# A nanobody on a calponin-homology domain

The binder covers a helical face and neighbouring loops of a calponin-homology (CH) domain-containing protein from Spirurina nematodes. This surface mixes hydrophobic side chains with polar and charged ones. All structures and binding effects here are computed, not measured.

Target sequence: MSDGITLIQIVETLQKEKCVGRIYRTKPNEIQKIMNVQLALDALKTDGVRLINIGAHDIVEGNLKLILGLVWCIIQRYQIDSQTKLPAKKLLMYWLQVRLYN

Starting nanobody, the first running best: QVQLVESGGGLVQAGGSLRLSCAASGRISSIYAMAWFRQAPGKEREFVAAVFRNGRTEYADSVKGRFTISRDNAKNTVFLQMNSLKPEDTAVYYCAAYIDVEDYGTRYRYFYWGQGTQVTVSS

Predicted structure:
Amino acid sequence: MSDGITLIQIVETLQKEKCVGRIYRTKPNEIQKIMNVQLALDALKTDGVRLINIGAHDIVEGNLKLILGLVWCIIQRYQIDSQTKLPAKKLLMYWLQVRLYN
Amino acid sequence: QVQLVESGGGLVQAGGSLRLSCAASGRISSIYAMAWFRQAPGKEREFVAAVFRNGRTEYADSVKGRFTISRDNAKNTVFLQMNSLKPEDTAVYYCAAYIDVEDYGTRYRYFYWGQGTQVTVSS
Repeated sequence: MSDGITLIQIVETLQKEKCVGRIYRTKPNEIQKIMNVQLALDALKTDGVRLINIGAHDIVEGNLKLILGLVWCIIQRYQIDSQTKLPAKKLLMYWLQVRLYN
Repeated sequence: QVQLVESGGGLVQAGGSLRLSCAASGRISSIYAMAWFRQAPGKEREFVAAVFRNGRTEYADSVKGRFTISRDNAKNTVFLQMNSLKPEDTAVYYCAAYIDVEDYGTRYRYFYWGQGTQVTVSS
């Protein structure tokens, strides 16, 4: 789950379009994982999400404080709440749960 | 505000060697990792090698045993020693770095890319 591919899927689902850039899907090394996550962070930034002090390596390394901050920014930007029934919400909550209990 | 400048590319015969360097300059707090990528005509940019702050290295399978990446932390410079070069190594080689910068009291982390240096390996 640290390879950034699930995060890309979340962002693509929320924005209803493919992220622009190369995705490293097969056994990515650490640099390639960071590049995958950066692709998702860049797409969020372009769509008006303010990402202060959150780096792609922090997400890959499992920095819980910054992962929770990222999830909160996504929730606020796309107005996700307890009533939301978007497929992206389920995937986001699963992604967060995996990061919390890993 | 951060620049990566590659040097050392050129034309070499198969079996020969080249040494690439890449120097990072500008407002840099620290460098997490430096890496080399390459892009041959009509192909996607591919990973070649990386060196991390802790000294760990990673290599693409296609270059293991022939290429060596190394780093001079004092000069924020990365090197790629390329031995036993083959025509299929012909590409533009790009330096990349994942760098912490401080601006307005806030630390930012970004990938920076050089402009690339051409390596041509003739038969």

Numbering runs sequentially along each chain, without an antibody scheme.

## CDR3 across helix and loop

In the presence of R107→L + F111→Y, both in CDR3, predicted binding is greatly diminished. The original R107 only grazes target N53, while F111 rests on target I31, I34 and M35, a hydrophobic patch suited to a phenyl ring. The candidate has no reliable pose to explain the loss.

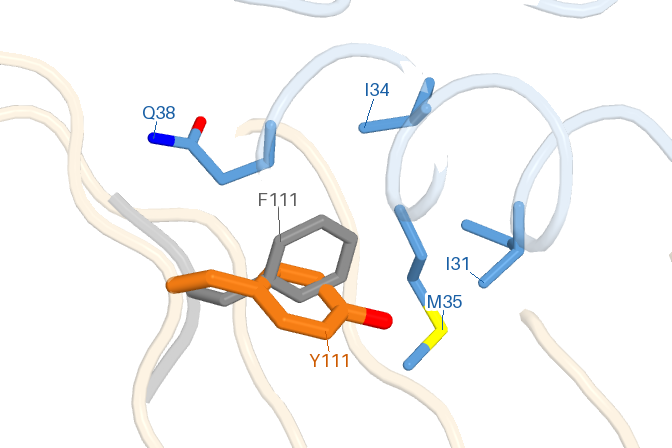
F111→Y by target I31, I34, M35 and Q38, with the old side chain gray, the new orange and the target blue. Here and below, any dashes link polar atoms that lie close in one sampled model; the text follows the consensus of the predictions, so the two can differ.

For R107→T + F111→M, the predicted verdict is a severely impaired binder. Methionine is hydrophobic but lacks the flat, rigid ring, which may matter on this patch. Again the pose is uncertain, and neither replacement can be singled out.

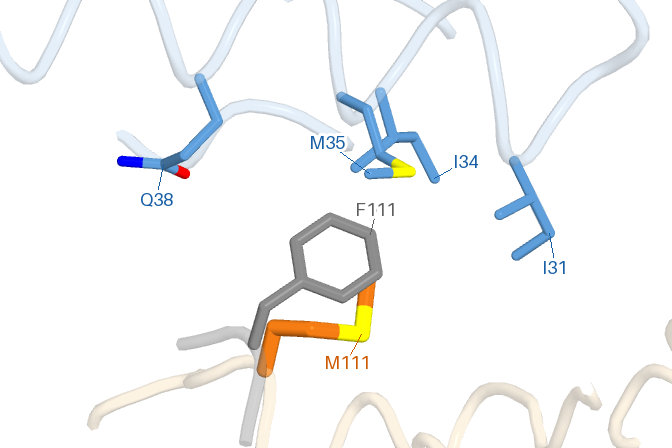
F111→M by target I31, I34, M35 and Q38.

According to the prediction, R53→S + D103→Y + R109→Y makes the binder far better at holding the target. Binder positions 53 (CDR2) and 103 (CDR3) make no steady contact before or after. In CDR3, R109 gives up a hydrogen bond to target H57 and a salt bridge to D58, and the tyrosine lies across I54, G55 and H57. Binder Y98 also gains contacts with target Q38 and A56. A ring plausibly suits the exposed backbone at glycine, though the credit belongs to the set. This becomes the running best.

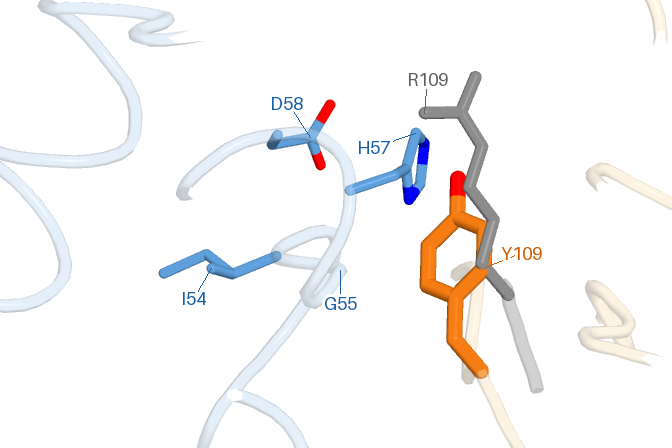
R109→Y by target I54, G55, H57 and D58.

## The aromatic residues around target I34 and H57

The thing to know about A35→G + F111→Y is that it is predicted to weaken the interaction greatly. Glycine removes CDR1's faint contact with target I31. Y111 hydrogen-bonds to that residue's backbone instead of packing against it, and binder Y98 loses its packing on target Q38 and A56. The new bond apparently cannot offset the looser fit.

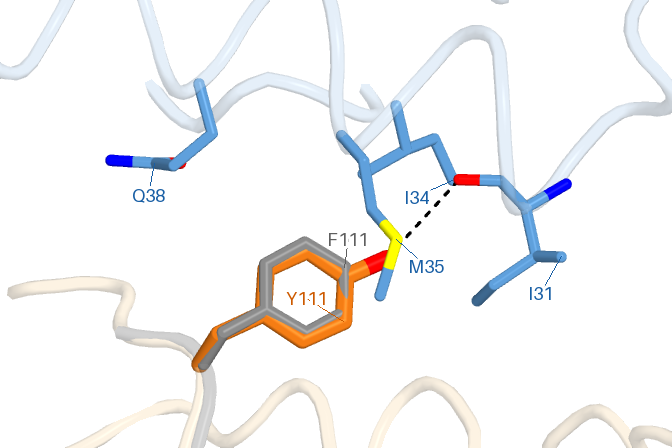
F111→Y by target I31, I34, M35 and Q38.

With the running best as the baseline, A35→D + E58→Y + Y98→H sharply lowers predicted affinity. No dependable pose emerges. Aspartate would put charge near hydrophobic target I31, and CDR2 loses the glutamate that hydrogen-bonds to the backbone of target E30 and I31. Histidine may also be too small to replace Y98, which spans target I34, Q38, A56 and H57.

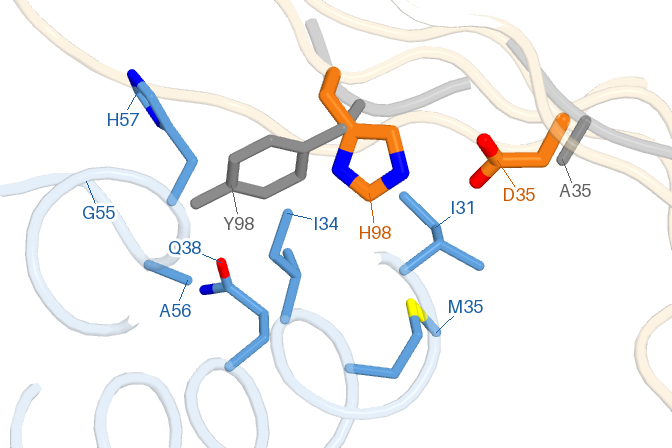
Y98→H + A35→D by target I31, I34, M35, Q38 and H57.

When evaluated, Y32→L + F111→Y hurts predicted binding. In CDR1, leucine still touches target H57 but loses the tyrosine's packing on I34 and, lacking a hydroxyl, its hydrogen bonds to E30 and E61. Binder Y98 trades contacts with target Q38 for bonds to H57. Y111 keeps the phenylalanine's contacts, which casts suspicion on position 32 without isolating it.

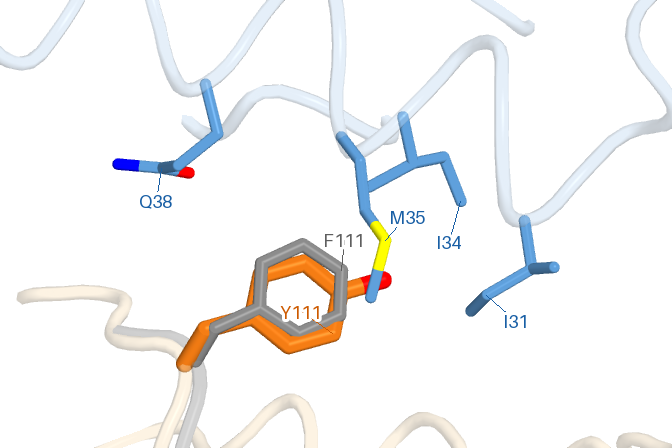
F111→Y by target I31, I34, M35 and Q38.

With R56→L + Y98→N present, modelled binding appears much diminished. Leucine cannot keep the CDR2 arginine's salt bridge to target E30. The short asparagine merely brushes target I34, Q38 and H57, where tyrosine supplies both packing and hydrogen bonds.

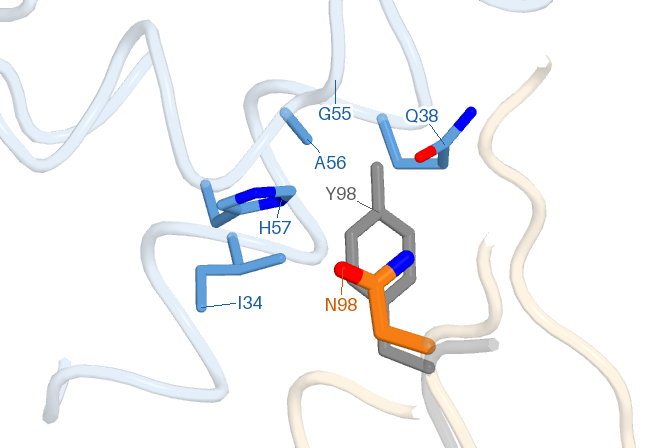
Y98→N by target I34, Q38, A56 and H57.

The R56→N + Y98→D candidate is predicted to be a badly impaired binder. The bridge to target E30 disappears, and D98 makes only a hydrogen bond to target H57. Binder F111 also loses contact with target I34 and Q38, suggesting that the two rings support each other's placement.

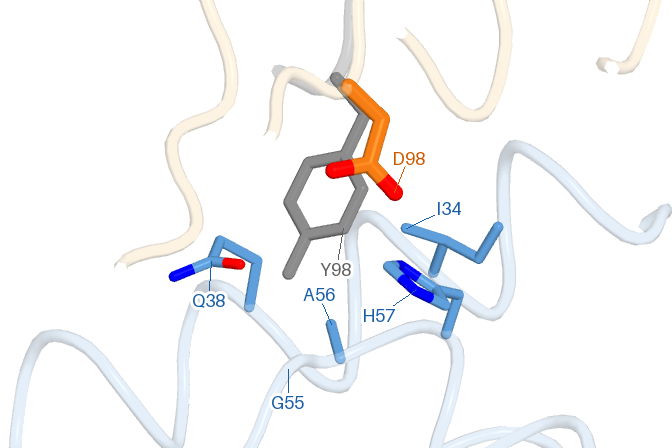
Y98→D by target I34, Q38, A56 and H57.

By the prediction, S53→R + Y109→R leaves the binder far worse at holding the target. Binder position 53 still has no steady contact. R109 recovers the salt bridge to target D58 but leaves I54 and G55, while Y98 loses its contacts with Q38 and its packing on A56. Since Y103 remains, it seems insufficient alone to explain the earlier gain.

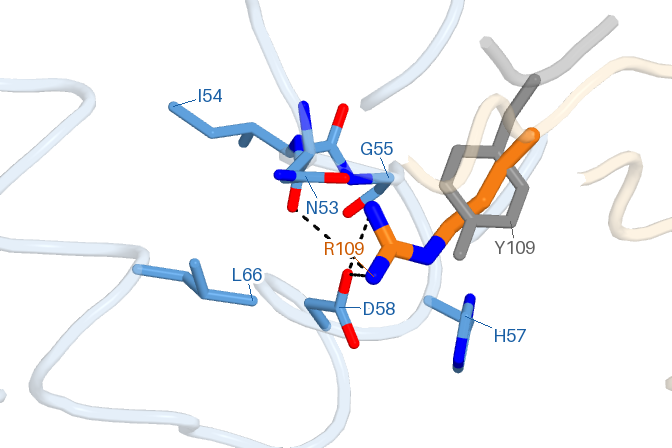
Y109→R by target I54, G55, H57 and D58.

The combination Y32→E + E58→V + Y98→I greatly weakens the computed interaction. The pose is unreliable, so only chemistry offers clues. Glutamate at 32 would face the acidic target E30 and E61, and neither valine nor isoleucine can supply the side-chain hydrogen bonds of the residue it replaces.

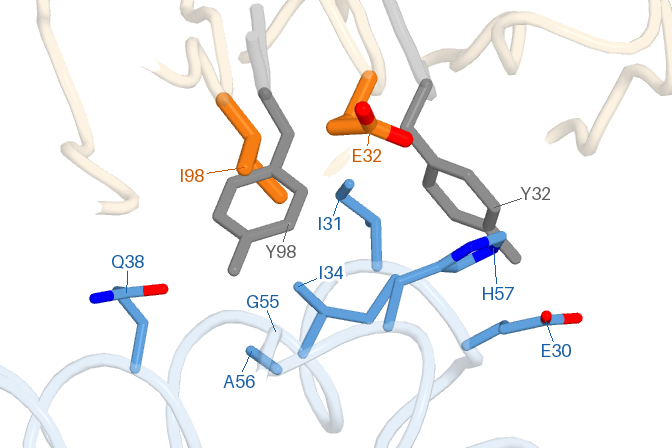
Y98→I + Y32→E by target E30, I34, Q38 and H57.

Against the running best, F52→Y + E58→I + Y98→R lowers predicted affinity steeply. The candidate finds no trustworthy pose. CDR2's F52, which lies against target E30, gains a hydroxyl, but the loss of E58's backbone bonds and Y98's ring may matter more.

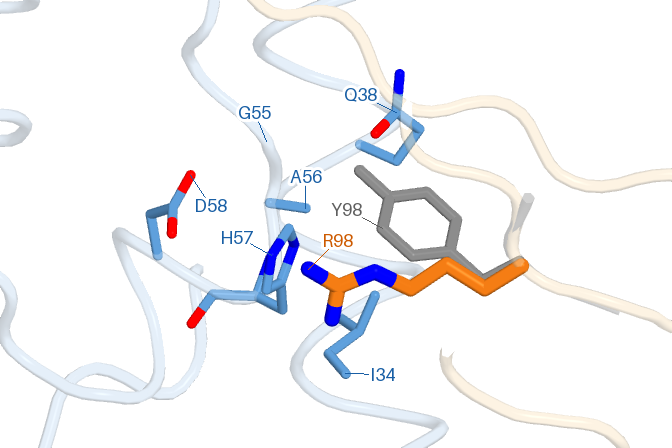
Y98→R, laid onto the earlier design's pose, by target I34, Q38, A56 and H57.

## The target loop at I52 and N53

On evaluation, D100→E + T106→R, both in CDR3, helps predicted binding. Neither acid at position 100 makes steady target contact. Arginine, like threonine, packs on target I52, presumably through its hydrocarbon stem. Its neighbours add packing, binder R107 on target N53 and binder Y108 on target I52, so the loop may be settling more closely. Both replacements enter the running best.

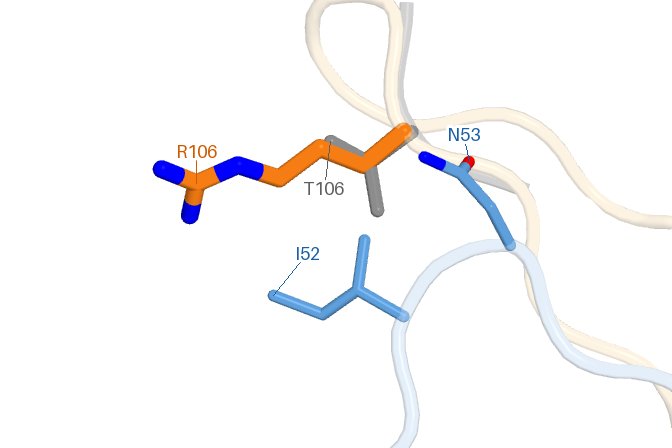
T106→R by target I52 and N53.

## Target E30 and the CDR3 rim

With F52→R + E58→K in place, predicted binding is diminished. R52 forms a salt bridge to target E30, but binder R56 loses its own, and F52's packing on target I31 goes. K58 only skims target N29 and drops the backbone bonds. Those bonds may be worth more than removing the repulsion between binder E58 and target E30.

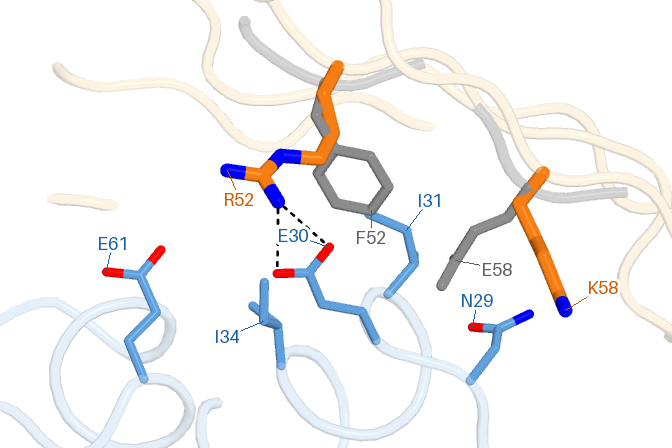
F52→R + E58→K by target N29, E30 and I31.

For I31→P + R56→K, the computed verdict is an impaired binder. Binder position 31, in CDR1, has no steady contact either way, and lysine keeps the bridge to target E30. However, binder Y32 loses its hydrogen bond to E30, and Y98 shifts its bonding from target Q38 toward H57. Proline may reshape CDR1, though its effect is not isolated.

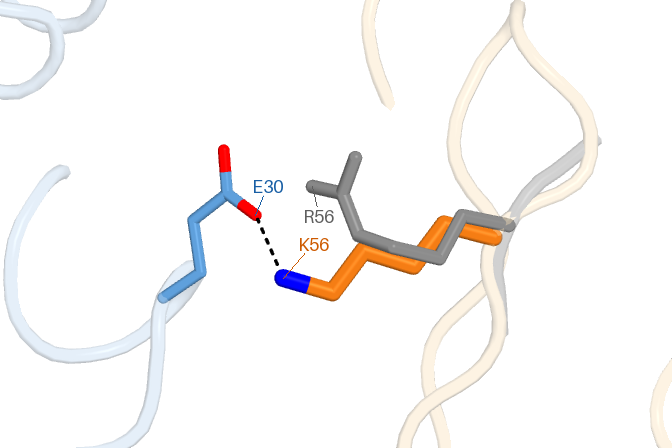
R56→K by target E30.

The prediction has R56→K + E100→R + Y108→E making the binder worse at holding the target. Lysine again keeps the bridge, and position 100 still lacks steady contact. Glutamate at 108, a poor match for a hydrophobic partner, loses the packing on target I52. Binder Y98's packing on target A56 and Y109's backbone bond to target K45 also go.

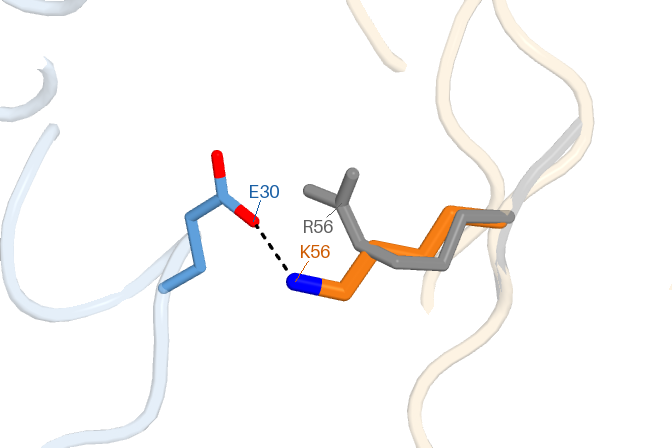
R56→K by target E30.

What R56→V + Y109→R does is greatly weaken the predicted interaction. Valine cannot pair with target E30, and arginine removes the ring covering target I54, G55 and H57. Without a credible pose, their shares of the loss stay unknown.

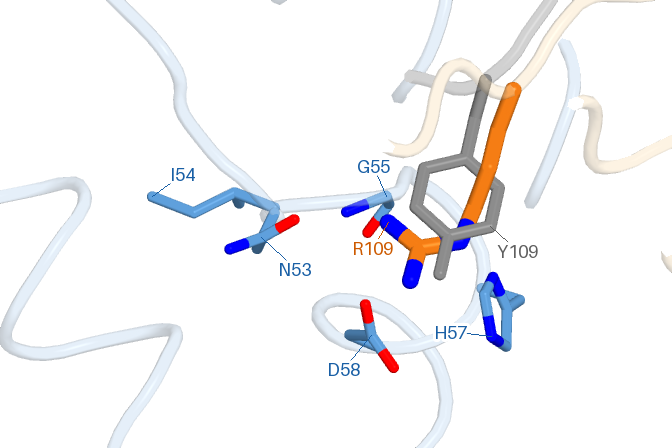
Y109→R by target I54, G55, H57 and D58.

## What this target wants

The best design overall carries R53→S + D100→E + D103→Y + T106→R + R109→Y. It is predicted to bind far better than the start, with a confidently modelled interface.

Final sequence: QVQLVESGGGLVQAGGSLRLSCAASGRISSIYAMAWFRQAPGKEREFVAAVFSNGRTEYADSVKGRFTISRDNAKNTVFLQMNSLKPEDTAVYYCAAYIEVEYYGRRYYYFYWGQGTQVTVSS

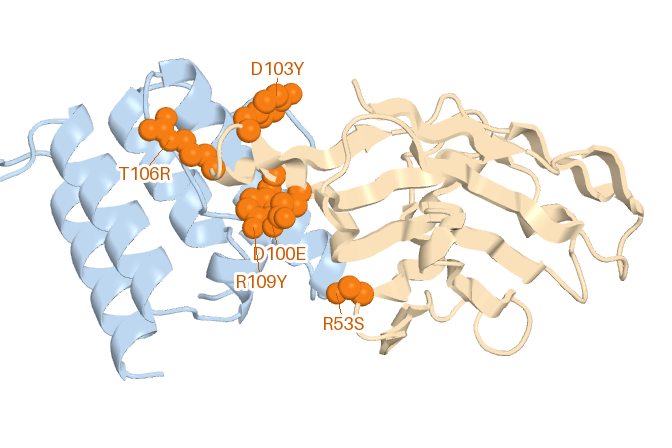
The final complex, with the target pale blue, the binder pale orange and side chains that differ from the start as orange spheres.

The predictions favor an aromatic core on the binder: phenylalanine at 111 over target I31, I34 and M35, tyrosine at 98 reaching target Q38, and tyrosine at 109 along target I54, G55 and H57. Binder R106 and Y108 cover target I52. Framework F37, F47 and W113 add packing, and E44 pairs with target R22, though none of these four is tested.

Around target E30, the predictions favor the hydroxyl and ring of Y32, the packing of F52, arginine at 56 and a backbone-bonding glutamate at 58. They disfavor candidates that remove the core tyrosines, alter F111, or trade ring packing for a salt bridge. Because every replacement comes with others, these preferences are inferences from combinations.